Client: The target is a cupin domain-containing protein from Actinomycetes.

Target sequence: MNIEPTISTVKNPPEQFAGDVWVDPIAAPHEADQRMTAALVRFAPGARTAWHSHARGQYLRVTAGVARFGDRDGTIIEVHPGQTLYTPPGQDHWHAAAPGCFMEHIALLESADDPADTTTWKEHITDDEYEGRRP

Starting minibinder: SEEERELEAILRELFKFEFAGNFEMSDEFIEEAEDFVRRVEKAEDVSERLRRRAAYIKKVLESVRRKRRRRQ

A model of the two together, with the target as the first chain:
Amino acid sequence: MNIEPTISTVKNPPEQFAGDVWVDPIAAPHEADQRMTAALVRFAPGARTAWHSHARGQYLRVTAGVARFGDRDGTIIEVHPGQTLYTPPGQDHWHAAAPGCFMEHIALLESADDPADTTTWKEHITDDEYEGRRP
Amino acid sequence: SEEERELEAILRELFKFEFAGNFEMSDEFIEEAEDFVRRVEKAEDVSERLRRRAAYIKKVLESVRRKRRRRQ
């Protein structure tokens, strides 16, 4: 057994995120047949992801601040520290800090059978989508 | 060690790819990571942990190359 090595913080790419988001790796596979990865993801106020989905789903444990998650049906769920959101395989969704708040969550996910297919990124969300405003 | 630092840098880039999806890896990075894997595979006195992590890296790089062929 060993302490997992610390991998330095990754800053978000603008293609997949609006605002400032930082990813602190927690765990990555040690073996070719392992699939689990975990990270702490930190959102500055107003920061959000683009639309995306995970081939094997994802668990999102909020650890600080106030989270906002949305889906294609226009549902927005506010999630607080100690709560965990589950996104099923293939469900398009987005993550954000709630307005005026920062947010941190742990993300847990499994790689797809072909690792390059694990996450599918799509378009950025609009301000209306983030705010829950009907067009 | 130098190998551990090189490993950490590669894992950091792979973490972006697997976790965040479609990060573009440069051809140069892919070639450097593949070279690292080959050096570990041929080494006589590397730890079993390093060998197993190199096998994981190899699996991911093979997937990246397959996906690039599908896009071309």

Consultant: All structures and binding effects here are computational predictions, with no experimental measurements behind them.

Client: What does R12V do? In the binder's first helix, R12 rests against target I7 and V10 and hydrogen-bonds to S8 and T9.

Consultant: The variant is about as likely to bind, by the model, so the parent sequence stays. Valine only grazes that stretch of target, suggesting the arginine's hydrogen bonds are dispensable.

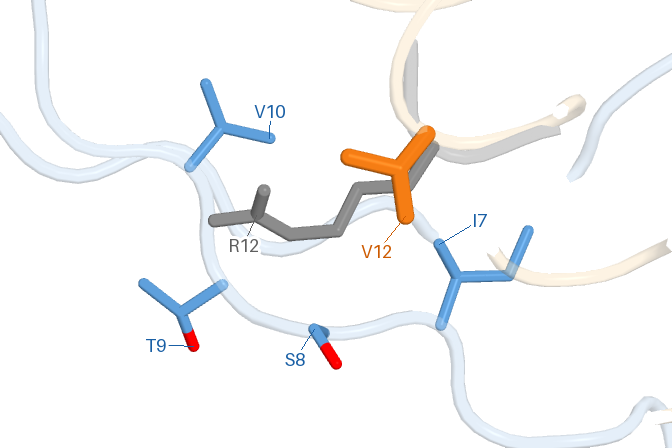
R12V beside target I7, S8, T9 and V10, with the old side chain gray, the new orange and target residues blue. The close-ups each come from a single predicted structure, whose polar contacts are dashed; the description keeps to bonds found in a majority of the models.

Client: And L11R/R12Q? L11 also lies against target I7.

Consultant: By the model, this is more likely to bind, and it becomes the parent sequence. R11 forms a salt bridge with target E4, hydrogen-bonds to the A28 and P29 backbone and leans on H30, while Q12 touches I7. Arginine's reach and charge plausibly suit these loops, though the two changes are not separated here.

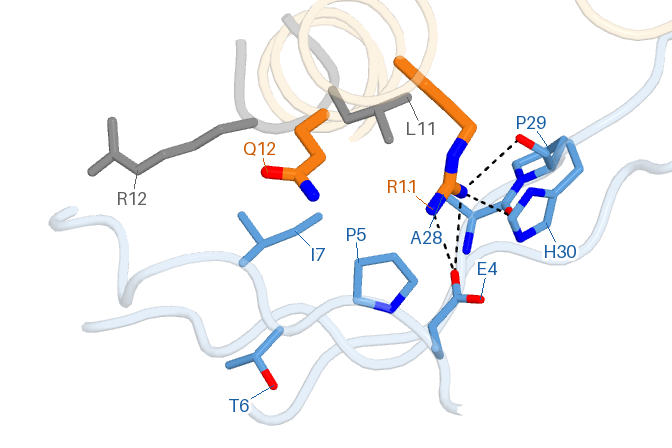
L11R/R12Q near target E4, I7 and A28 to H30.

Client: What about E8G/Y56L? E8 touches target P5, and Y56, in the third helix, covers the target's P29 to A32 loop.

Consultant: The model makes it far less likely to bind. G8 has no stable contact, L56 misses target P29, and binder R11 loses its salt bridge. Glycine may loosen the helix, but either change could be responsible.

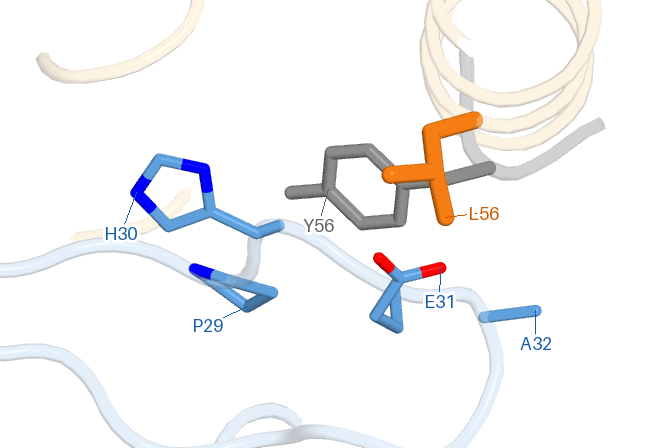
Y56L against target P29 to A32.

Client: And Y56L alone, on that same loop?

Consultant: Less likely to bind, by the model. Leucine reaches target P29 to E31 but not A32, so the broad ring probably covers the loop better. The smaller drop suggests E8G adds to the previous loss.

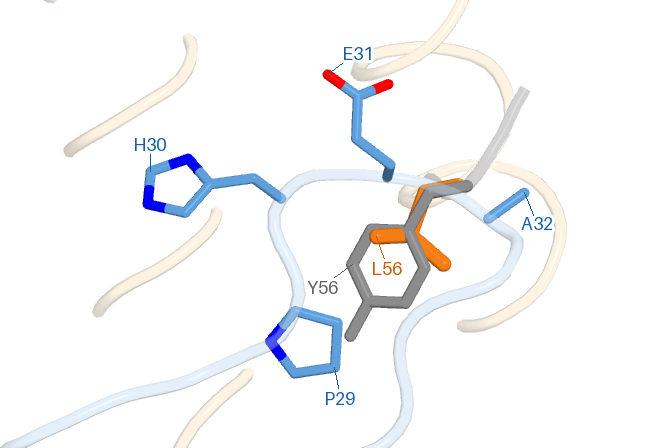
Y56L alone against target P29 to A32.

Client: How does A20I/S63E fare? A20's backbone bonds to target W121. S63, in the third helix, hydrogen-bonds to target D114 and A116 and touches P115.

Consultant: Binding is less likely in the model. I20 keeps the backbone bond and adds target V10, but E63 gives up serine's bonds and puts negative charge beside D114. Repulsion is a plausible cause, although neither change is isolated.

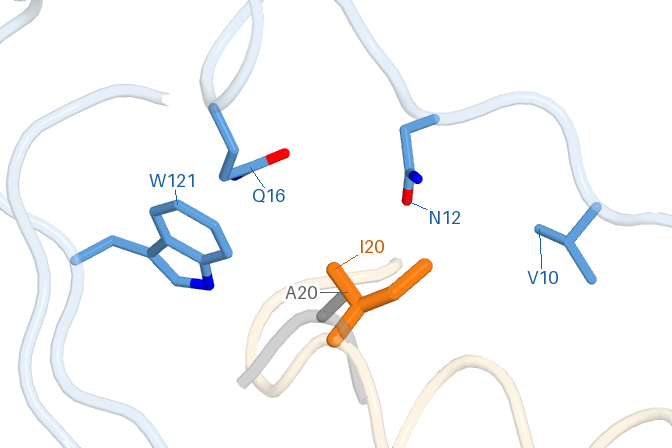
A20I near target V10, Q16 and W121.

Client: What of R11Q, at the arginine linking target E4 with A28 to H30?

Consultant: It is less likely to bind, by the model. Shorter and uncharged, glutamine holds no lasting contact, so polarity alone seems insufficient.

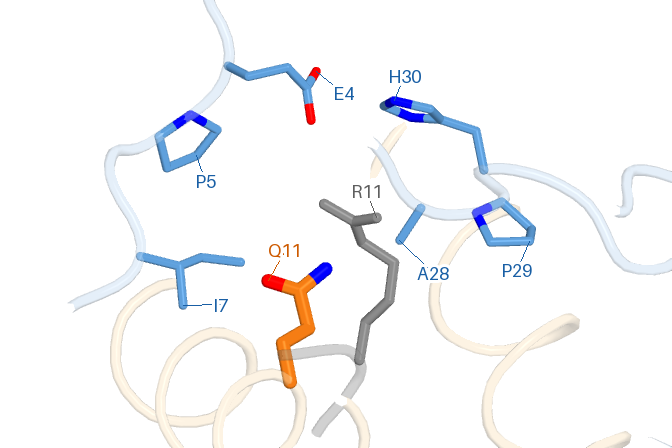
R11Q near target E4 and A28 to H30.

Client: And R11F, at the same link?

Consultant: The model rates this less likely to bind too. The ring touches only target A28. Both replacements point to a need for arginine's charge and hydrogen bonds.

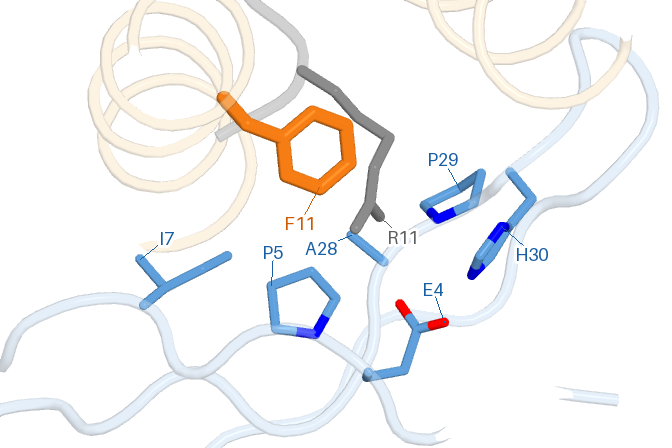
R11F near target E4 and A28 to H30.

Client: What happens with F19A? This first-helix ring sits on target strand residues V23, A39 and V41.

Consultant: The variant is more likely to bind, by the model, and is carried forward. A19 touches target P25, binder R11 gains a hydrogen bond to H30, and binder F15 reaches I7. A smaller side chain may let the helix settle more comfortably.

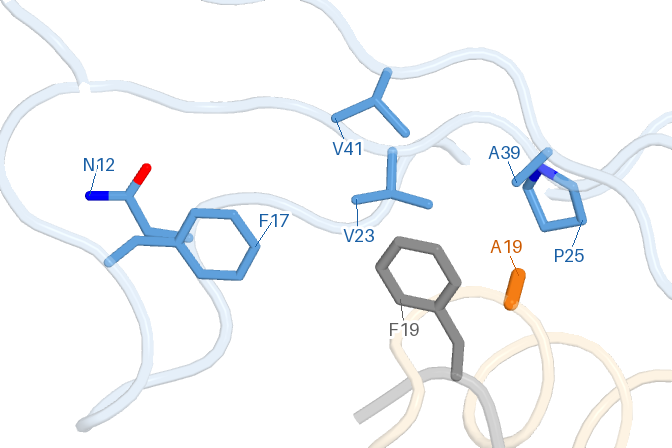
F19A near target V23, P25, A39 and V41.

Client: How about G21V/K67I? G21, in the loop after the first helix, bonds to target W121 through its backbone. K67, in the third helix, touches and hydrogen-bonds to target A116.

Consultant: Far less likely to bind, by the model, which cannot place the binder reliably. With no contacts to interpret, I can only suggest that valine strains a turn suited to glycine, or that lysine's bond is missed.

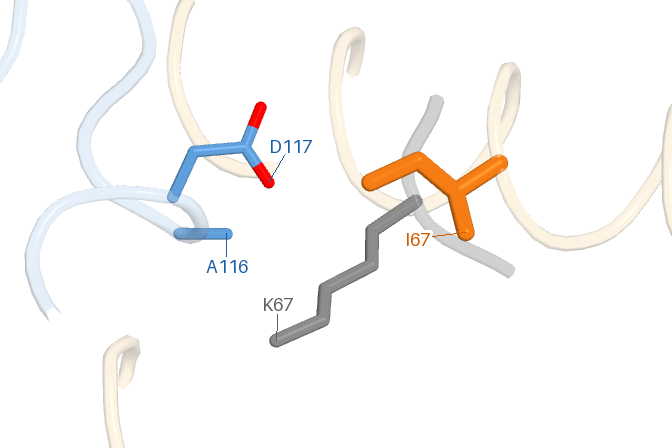
K67I near target A116 and D117, with the variant overlaid on the earlier pose.

Client: And A19F/R66K? A19 touches target P25, and R66, in the third helix, pairs with target D114.

Consultant: In the model it is far less likely to bind. F19 returns to target V23 and A39, and binder R11 loses its H30 bond. K66 keeps the salt bridge. Restoring the ring presumably undoes the earlier gain, but the contacts don't explain so large a drop.

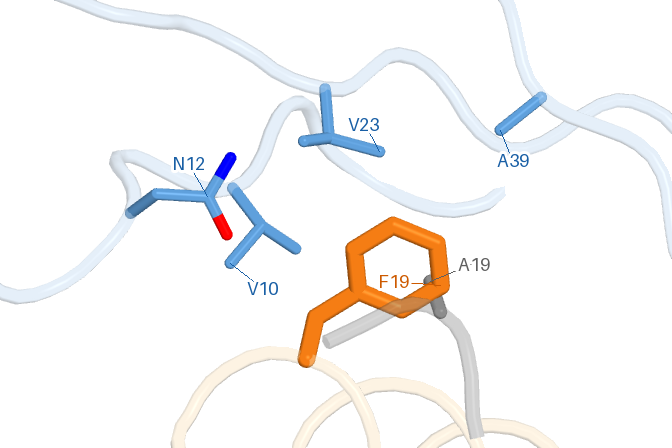
A19F near target V23 and A39, with the old binder overlaid on the new pose.

Client: What about R49A/R52F/R66S, all in the third helix? R49 has no regular partner, while R52 and R66 form salt bridges with target E31 and D114.

Consultant: This one is far less likely to bind, by the model. A49 stays out of contact, and F52 and S66 merely brush the target. Losing positive partners for these acidic loops probably hurts, though no single change can be blamed.

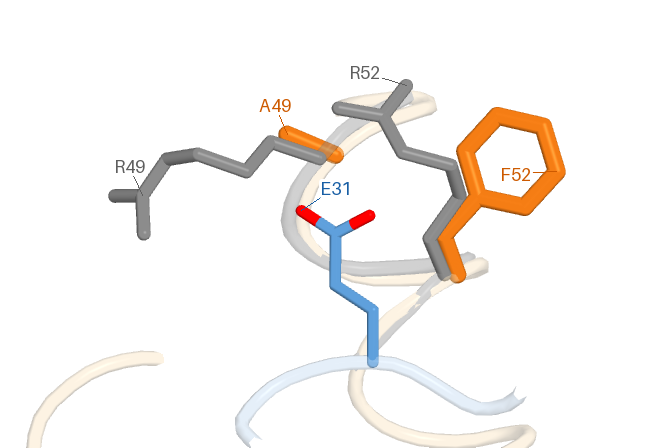
R49A and R52F near target E31.

Client: And E8L/Y56M/V64L? E8 now skims target P5, Y56 covers P29 to A32, and V64, in the third helix, skims A116.

Consultant: The model finds binding far less likely, and the binder shifts. L8 rests on target P5, M56 misses A32, and L64 still hardly meets A116. Binder R11 lets go of A28 and H30. Losing the tyrosine may contribute, as it does with leucine.

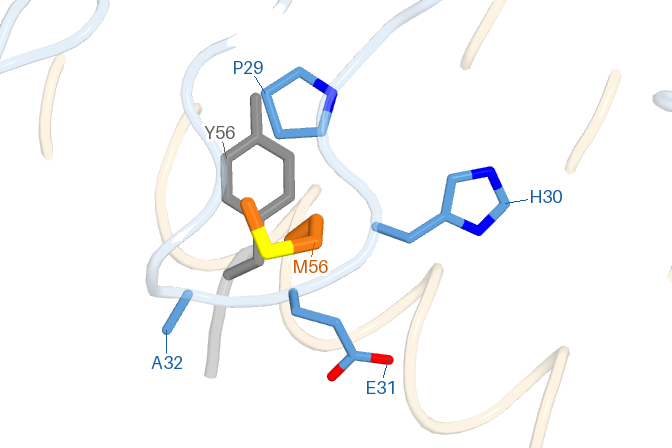
Y56M against target P29 to A32.

Client: What does G21V/V64L do, given G21's bond to target W121 and V64's light touch on A116?

Consultant: It is far less likely to bind, by the model. The binder moves, and although L64 settles on target A116, V21 loses W121 and binder R11 loses E4. Both variants with valine at 21 fare badly, hinting that the turn needs glycine, though each carries another change.

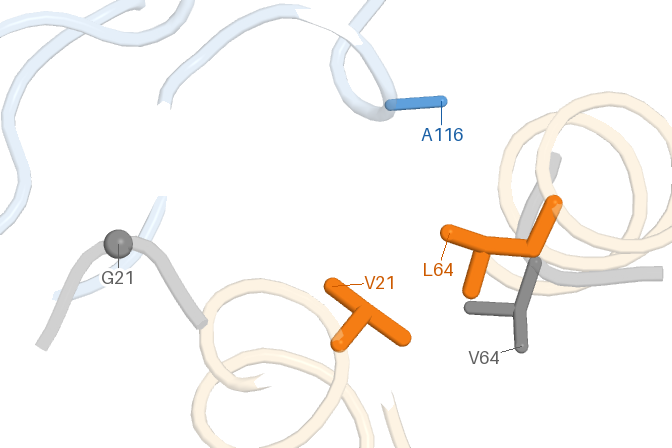
G21V/V64L with target A116, the old binder overlaid on the new pose.

Client: And Y56D/V64P, at the residues facing target P29 to A32 and A116?

Consultant: Again far less likely to bind in the model, with a shifted pose. D56 touches only target A32, and P64 makes no sustained contact. Aspartate offers little surface and may repel target E31, while proline could kink the helix.

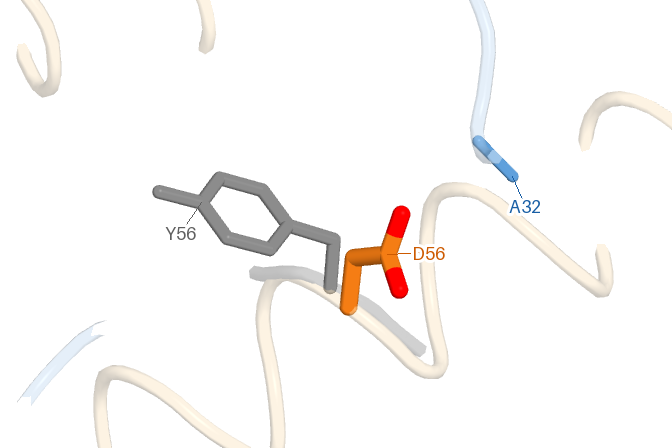
Y56D near target A32, with the old binder overlaid on the new pose.

Client: What about R53M/S63G? R53, in the third helix, touches and hydrogen-bonds to target H30. S63 engages target D114 to A116.

Consultant: By the model, binding is far less likely. M53 lies along target H30 to A32 without the hydrogen bond, and G63 scarcely reaches A116. Both replacements of S63 remove its bonds, which may matter, but neither occurs alone.

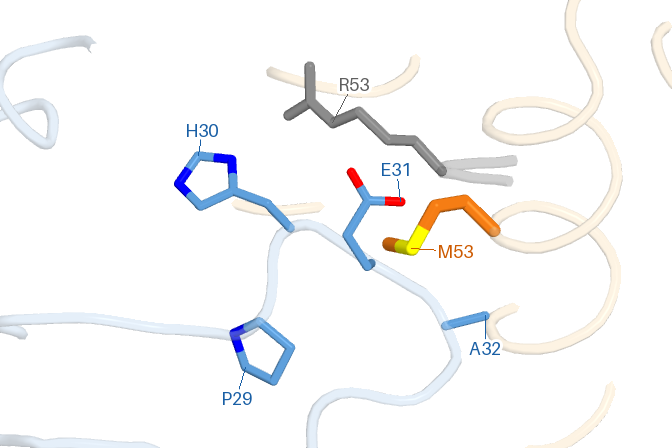
R53M against target P29 to A32.

Client: And F15A/A20I/E48P? F15, in the first helix, contacts target I7 and P25 to A28. A20 now grazes target V10, V23 and W121, and E48, in the third helix, has no steady partner.

Consultant: This is more likely to bind, by the model, and becomes the parent sequence. A15 makes only faint contact and P48 none, while I20 nestles against target V10, P13 and V23 and bonds to W121 through its backbone. Isoleucine plausibly fills that hydrophobic patch, but the credit cannot be divided, and A20I also appears in a losing variant.

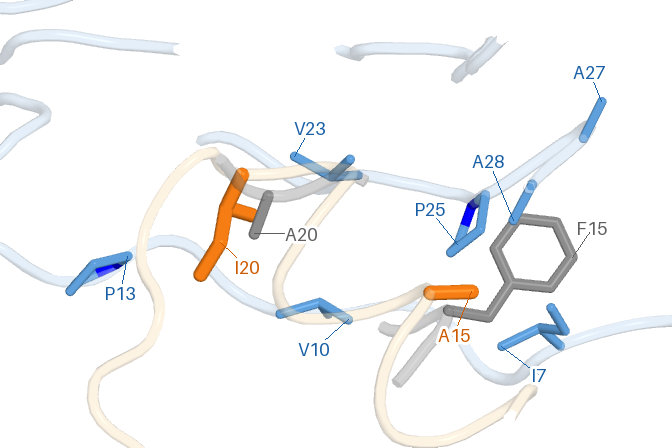
F15A and A20I near target I7, V10, P13, V23, P25 and A28.

Client: Which design is best overall?

Consultant: That one, combining L11R/R12Q/F15A/F19A/A20I/E48P. By the model, it is far more likely to bind than the start, and its interface is confidently predicted.

Final sequence: SEEERELEAIRQELAKFEAIGNFEMSDEFIEEAEDFVRRVEKAEDVSPRLRRRAAYIKKVLESVRRKRRRRQ

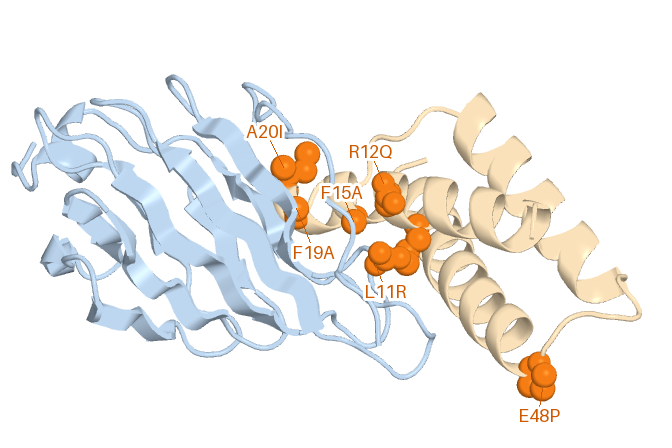
The final complex, with the target pale blue, the binder pale orange and changed side chains as orange spheres.

Client: So what does this target want from a binder?

Consultant: Most directly, the predictions favor arginine at binder position 11 for target E4 and A28 to H30, alanine at 19 beside target P25, and tyrosine at 56 over target P29 to A32.

From combined changes, they more tentatively favor alanine at 15, isoleucine at 20 against target V10, P13 and V23, glycine at 21 by target W121, and serine at 63 by target D114. The third helix also supplies R52 for target E31, R66 for D114, K67 for A116 and R70 for D117.

They argue against neutral replacements at 11, a ring at 19 and smaller side chains at 56. Less certainly, they discourage acids facing the target's acidic loops, valine at 21, and glycine or proline at helical positions 8, 63 and 64.